Sequence variants of a minibinder against NAD(+) diphosphatase

The target was a eukaryotic NAD(+) diphosphatase.

Target sequence: MAQWKKTHHYCSNCGATQTPMQGGSCLQCSVCKSLSWPRQDPSIIVLVTSRDGNKALLARSHRHPPKVHTALAGFVEAGETFERAVLREAWEETGVQVDLESVKYLASQPWPFPRSTMIGFRATADHTKPMNIDHNELVDALWFSKEDNLTLPVLIPPKGVLARRLIDNWLEDAT

Starting binder: HETIEELEKEVRYWKAWIRRQYQLYKDNYKTDLPDEGRKRWERIFLKYLKQVVPYAREQIRLLKAEIKRLQ

All structures and all effects of sequence changes were computed predictions, not measurements.

The first variant was W17P, in binder helix 1, where the tryptophan had rested against target P65. With W17P on the binder, predicted binding went down relative to the starting design, which remained the template for further swaps. The variant could not be placed reliably on the target. Proline probably disturbed the helix as well as removing the broad indole surface.

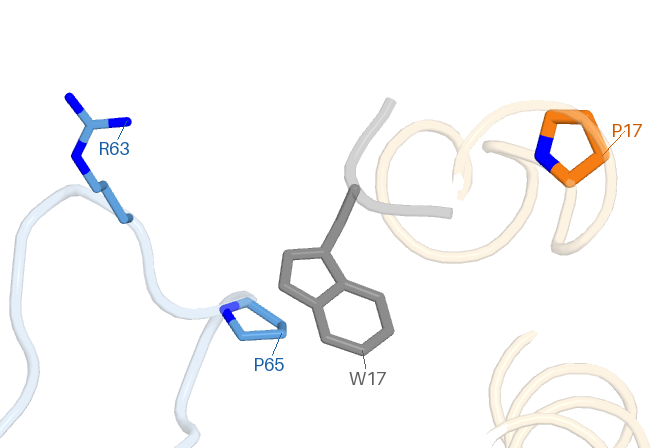
W17P overlaid on the earlier pose, with the old side chain in gray, the new one in orange, and target R63 and P65 in blue. In every panel, a dashed line is a polar contact in that particular model; only those that persist from model to model count as bonds in the text.

E2K replaced a glutamate near the binder's N terminus that had formed a salt bridge with target K67. The variant's modelled affinity was lower than the template's, and its position on the target was uncertain. Reversing the charge likely turned an attraction to K67 into a repulsion.

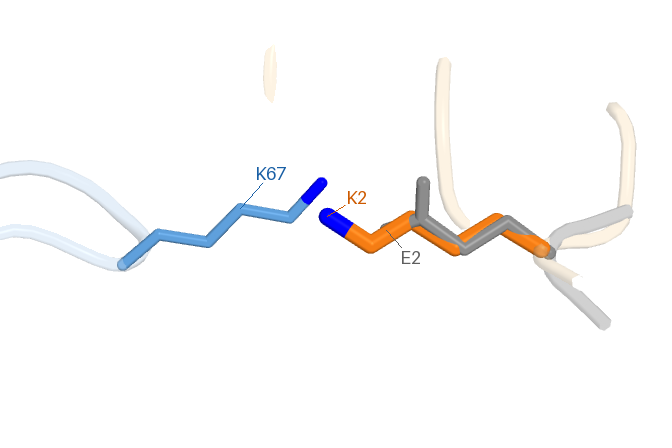
E2K overlaid on the earlier pose, beside target K67.

Q51I changed a helix 2 glutamine that had lain against target G160. Introduced into this binder, it was a large improvement for predicted binding and became the template. The isoleucine kept G160 and also reached target P158, although binder E10 stopped packing against target K67. A branched, nonpolar side chain probably suited this proline and glycine surface better than a polar amide.

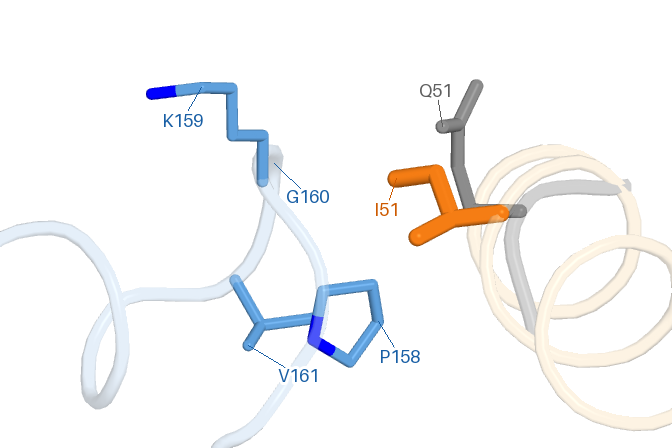
Q51I with target P158, K159, G160 and V161.

I51M exchanged that isoleucine, seated on target P158 and G160, for methionine. With this swap, computed binding fell below the template's, so I51 stayed. The methionine touched target G160 and V161 but missed P158, as glutamine had. Nonpolar character alone seemed insufficient, and the shape needed to cover P158 may have been what mattered.

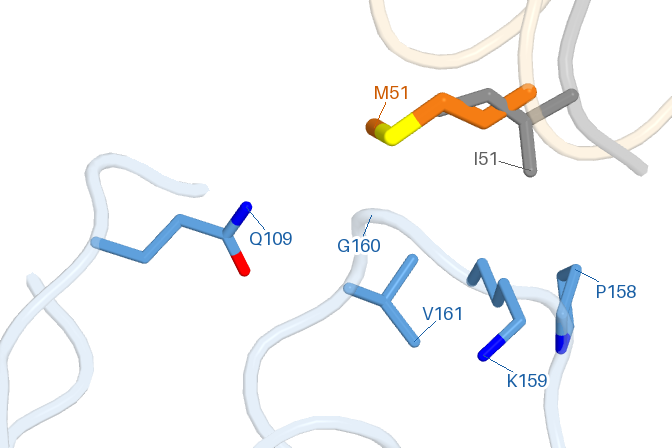
I51M with target Q109 and P158 through V161.

W17M+W41S replaced two binder tryptophans: W17, on target P65, and W41 in helix 2, which had nestled among target Q40, P110, P112 and R115. The variant's predicted affinity was far lower than the template's, and no dependable bound arrangement emerged. Losing so much aromatic surface was the likely cause, though the share due to each swap could not be separated.

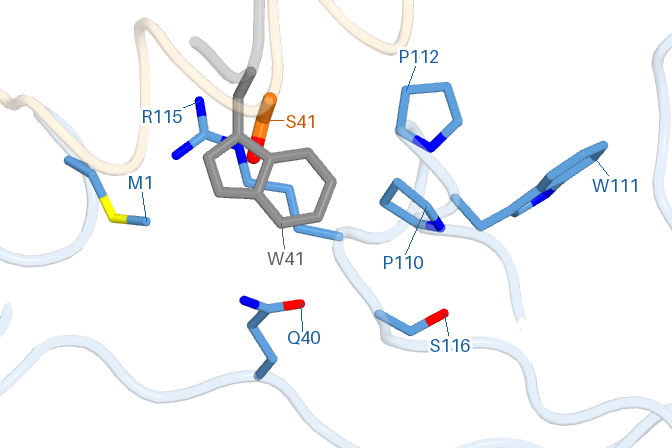
W41S overlaid on the earlier pose, near target Q40, P110, P112 and R115.

D35V+Q59K altered both ends of the binder's contact stretch on helix 2. D35 had no consistent partner, while Q59 lay against target L155. The pair was a neutral change for modelled binding and was not kept. V35 met target M1 and K5, and K59 still leaned on L155, perhaps because lysine, like glutamine, offers a nonpolar stem.

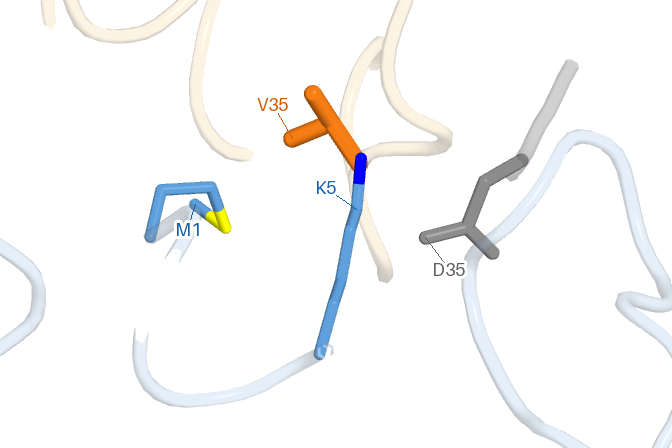
D35V near target M1 and K5, with the old binder overlaid on the new pose.

L33R+W41L changed a binder loop leucine that had grazed target A2, along with the tryptophan facing target Q40, P110, P112 and R115. With both on the binder, predicted binding dropped below the template's. R33 sat near the like charge of target K5, and L41 only brushed Q40. The binder shifted: its N28 and Y29 met target P114 and its I44 met W111, while its L24 left F113 and its F45 left P112. Charge repulsion, the smaller side chain at 41, or both could have been responsible.

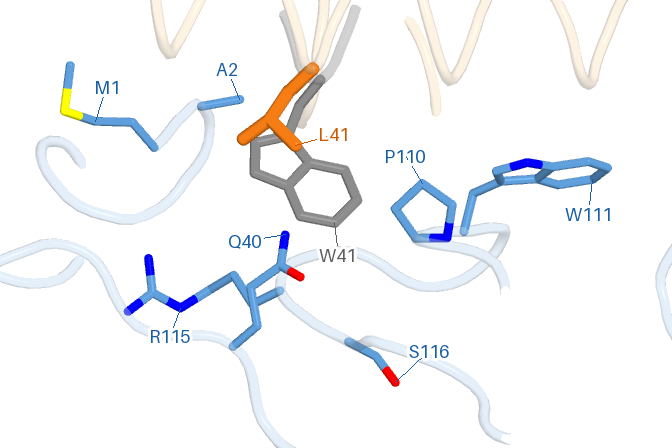
W41L with target Q40, P110, W111 and R115.

G37L added a side chain at a helix 2 position that had scarcely reached target M1. The variant's computed affinity was about the same as the template's, and glycine was retained. L37 settled against target P38, and binder L33 gained target R115. The contacts did not explain why this extra packing brought no clear benefit.

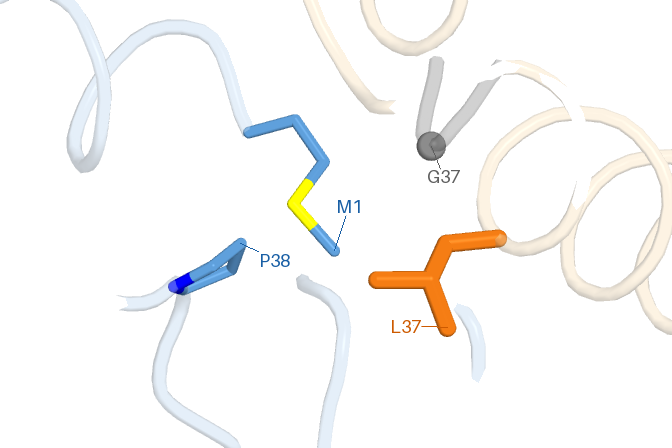
G37L with target M1 and P38.

D35N removed the charge from a binder aspartate with no lasting target contact. It was a neutral change for predicted binding, leaving the template as it was. The asparagine only skimmed target M1 and K5. Taken with the earlier valine, this suggested a tolerant position at the rim of the interface.

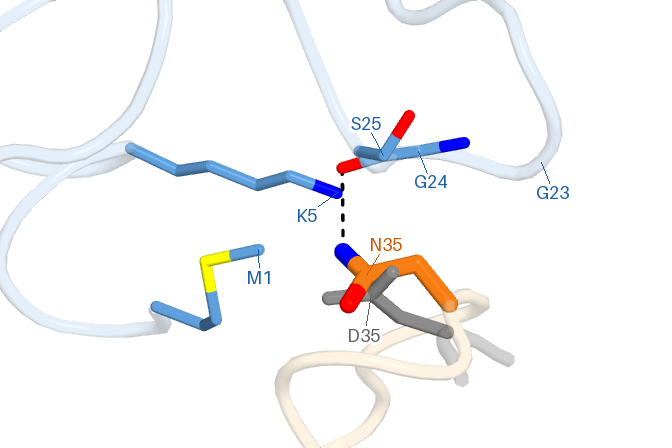
D35N near target M1 and K5, with the old binder overlaid on the new pose.

R38K exchanged one basic residue for another in helix 2, where the arginine had no regular partner on the target. With R38K on the binder, modelled binding stayed roughly flat, and the swap was set aside. The lysine found no partner either, as might be expected of a conservative change outside the contact surface.

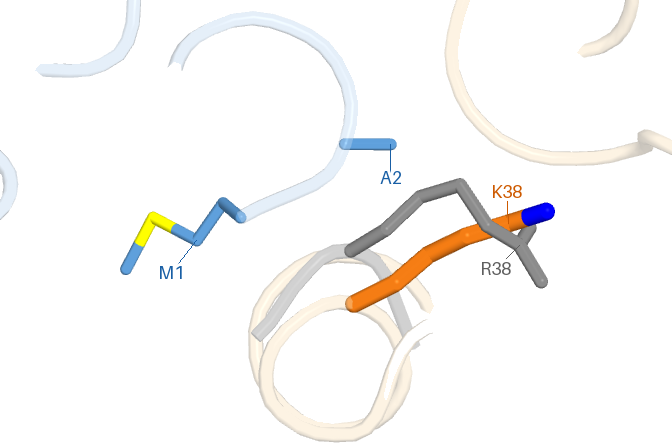
R38K with target M1 and A2.

W41E put an acid in place of the binder tryptophan lying among target Q40, P110, P112 and R115. The variant's predicted affinity was lower than the template's. E41 made only glancing contact with target M1 and R115. Binder N28 and Y29 again met target P114, binder I44 met target W111, and binder L24 lost target F113. This swap isolated position 41 and suggested that a charge complementary to R115 could not stand in for the packing of a large ring.

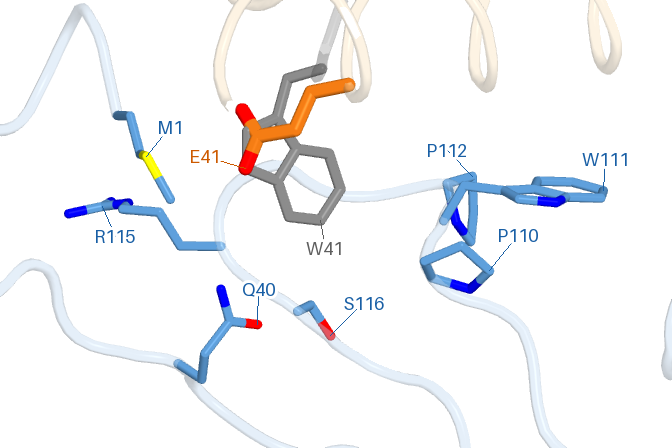
W41E with target Q40, P110, P112 and R115.

Y55L replaced a helix 2 tyrosine that had covered target P158 and hydrogen bonded to the backbone of target I156. Introduced into this binder, it was a large setback for computed binding and was dropped. The variant had no well-defined placement on the target. Leucine lacks both the ring and the hydroxyl, and either loss might have mattered.

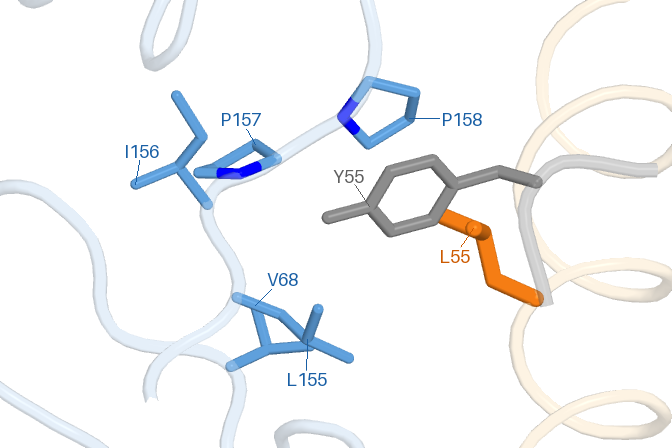
Y55L with target V68 and L155 through P158.

L24A+L33V shortened two binder leucines, L24 in helix 1, which had pressed on target F113, and L33, which had just reached target A2. With these swaps, predicted binding was about level with the template's, and neither was kept. Neither new residue held a steady contact, so the leucines apparently contributed little in this template.

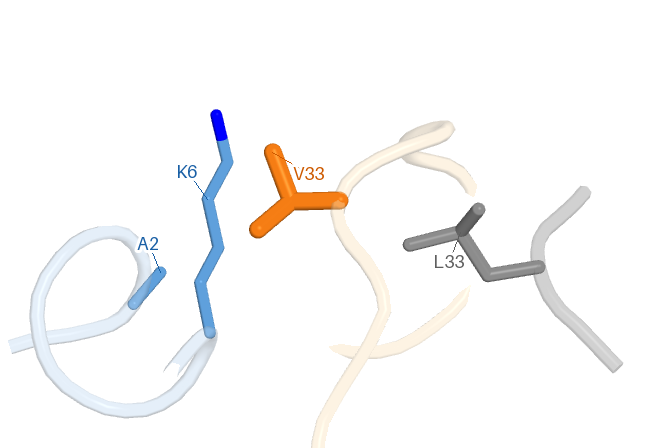
L33V near target A2 and K6, with the old binder overlaid on the new pose.

K30P+Y55W changed a binder loop lysine with no stable contact, along with the tyrosine that engaged target I156 and P158. The variant's modelled affinity was higher than the template's, and it became the new template. W55 gave up the backbone hydrogen bond but spanned target V68 and P158, while P30 rested on target R115. The binder moved, its D32 forming a salt bridge with R115, its L33 meeting target P38 and R115, and its Y48 leaving target P112. A broader ring and a stiffer loop were both plausible contributors, and neither could be credited alone.

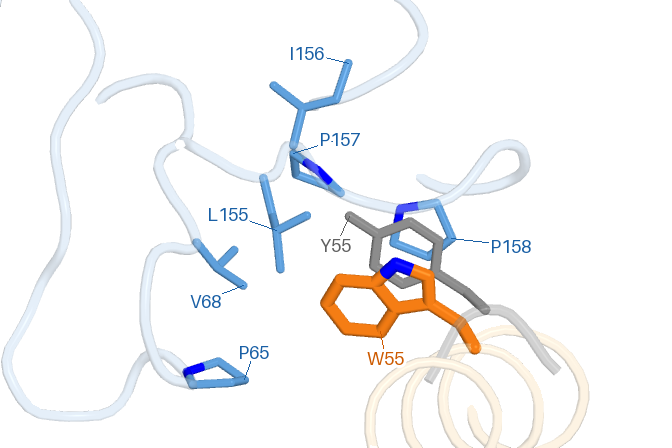
Y55W with target P65, V68, I156 and P158.

E10W replaced a helix 1 glutamate that had touched target P66 and formed a salt bridge with target K67. It was a setback for predicted binding, so E10 stayed. The tryptophan lay against P66 and K67 but could not pair with the charge. Binder Y13 gained target H64, while binder W17 lost a hydrogen bond to the backbone of target R63. The added bulk apparently did not repay the lost polar interactions.

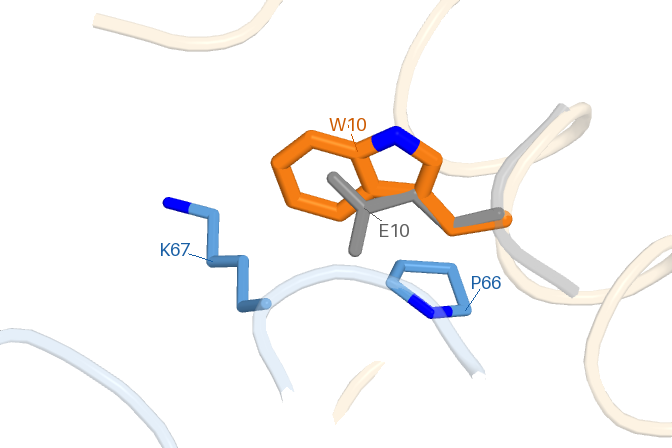
E10W with target P66 and K67.

L24F enlarged the binder leucine that sat against target F113. With L24F on the binder, computed binding was essentially unchanged, and the template kept leucine. F24 reached both F113 and P114 of the target, but binder N28 lost F113, and the hydrogen bond from binder W41 moved from the backbone of target P112 to that of P114. Along with the earlier alanine, this suggested that size mattered little at position 24.

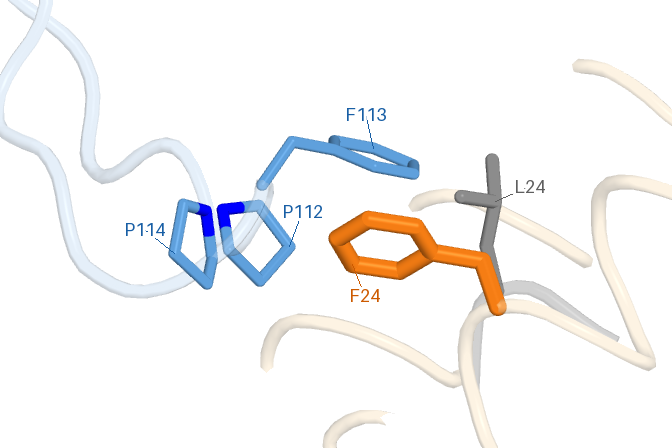
L24F with target P112, F113 and P114.

W55L replaced the binder tryptophan bridging target V68 and P158. The variant's predicted affinity was far lower than the template's, and W55 was retained. The leucine touched only P158. Binder W17 also lost its hydrogen bond to target R63, and binder N28 left target F113. Leucine had now fared badly against both tyrosine and tryptophan, which pointed to the aromatic ring, more than the tyrosine hydroxyl, as the important feature.

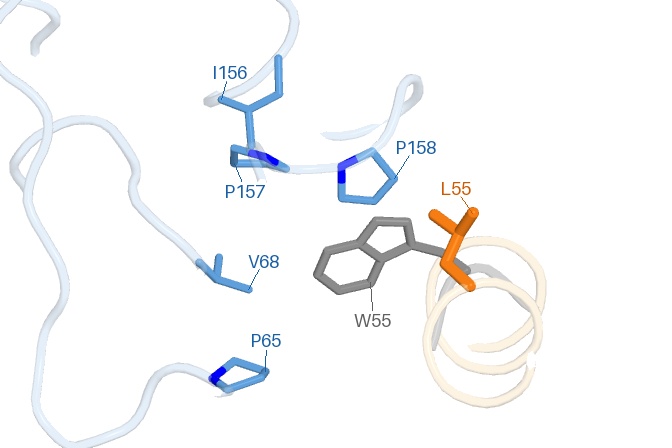
W55L with target P65, V68 and P158.

Y13D changed a helix 1 tyrosine that had lain over target P65 and P66 and hydrogen bonded to the backbone of target H62 and H64. Introduced into this binder, it was an improvement for modelled binding and was carried forward. D13 kept only P66, while binder W55 gained P65. The smaller residue may have let W55 settle closer, and an acid may have suited the basic target loop, but the contacts alone did not account for the gain.

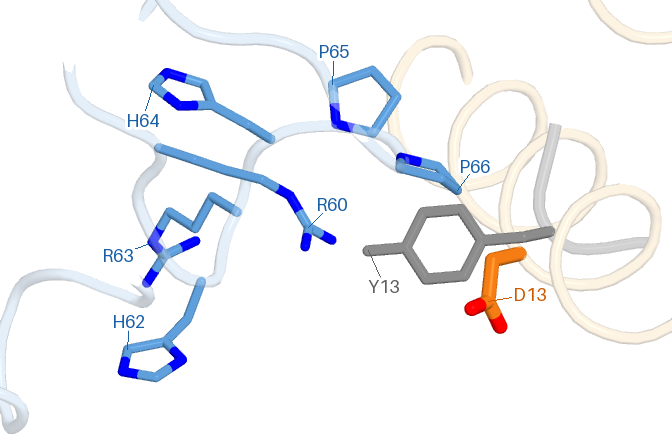
Y13D with target R60 and H62 through P66.

The best design overall carried Y13D+K30P+Q51I+Y55W. It was predicted to bind far better than the starting binder, with a confidently modelled interface.

Final sequence: HETIEELEKEVRDWKAWIRRQYQLYKDNYPTDLPDEGRKRWERIFLKYLKIVVPWAREQIRLLKAEIKRLQ

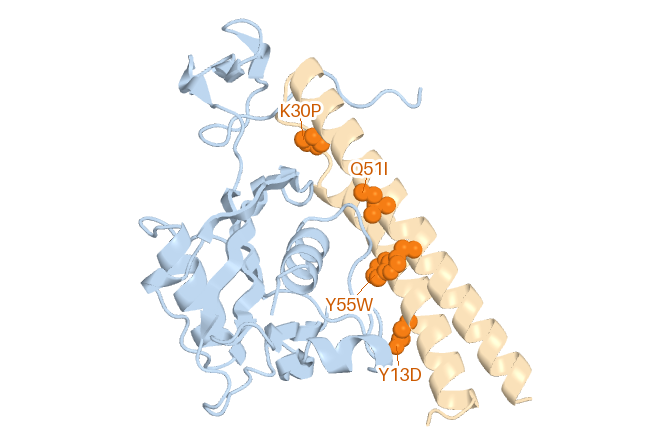
The final complex, with the target in pale blue, the binder in pale orange, and side chains that differ from the start as orange spheres.

Overall, the predictions favored a binder that covered the target's proline-rich loops with aromatic and branched side chains. Binder position 55 called for an aromatic ring over target P158, with tryptophan also reaching P65 and V68. Position 51 did best with isoleucine against target P158 and G160, and position 41 with tryptophan against target P112 and R115. Binder W17 on target P65 also appeared worth keeping, although it was replaced only by proline or alongside another swap.

Around that core, the predictions favored glutamates at binder positions 2 and 10 facing target K67, and aspartate over tyrosine at 13. In the best design, binder P30, D32 and L33 gathered around target R115, though their separate value was not established. Binder positions 24, 35, 37, 38 and 59 tolerated the swaps tried without clear gain. The changes to avoid were leucine at 55, glutamine or methionine at 51, loss of the ring at 41, proline within helix 1 at 17, and removal of either acid that paired with target K67.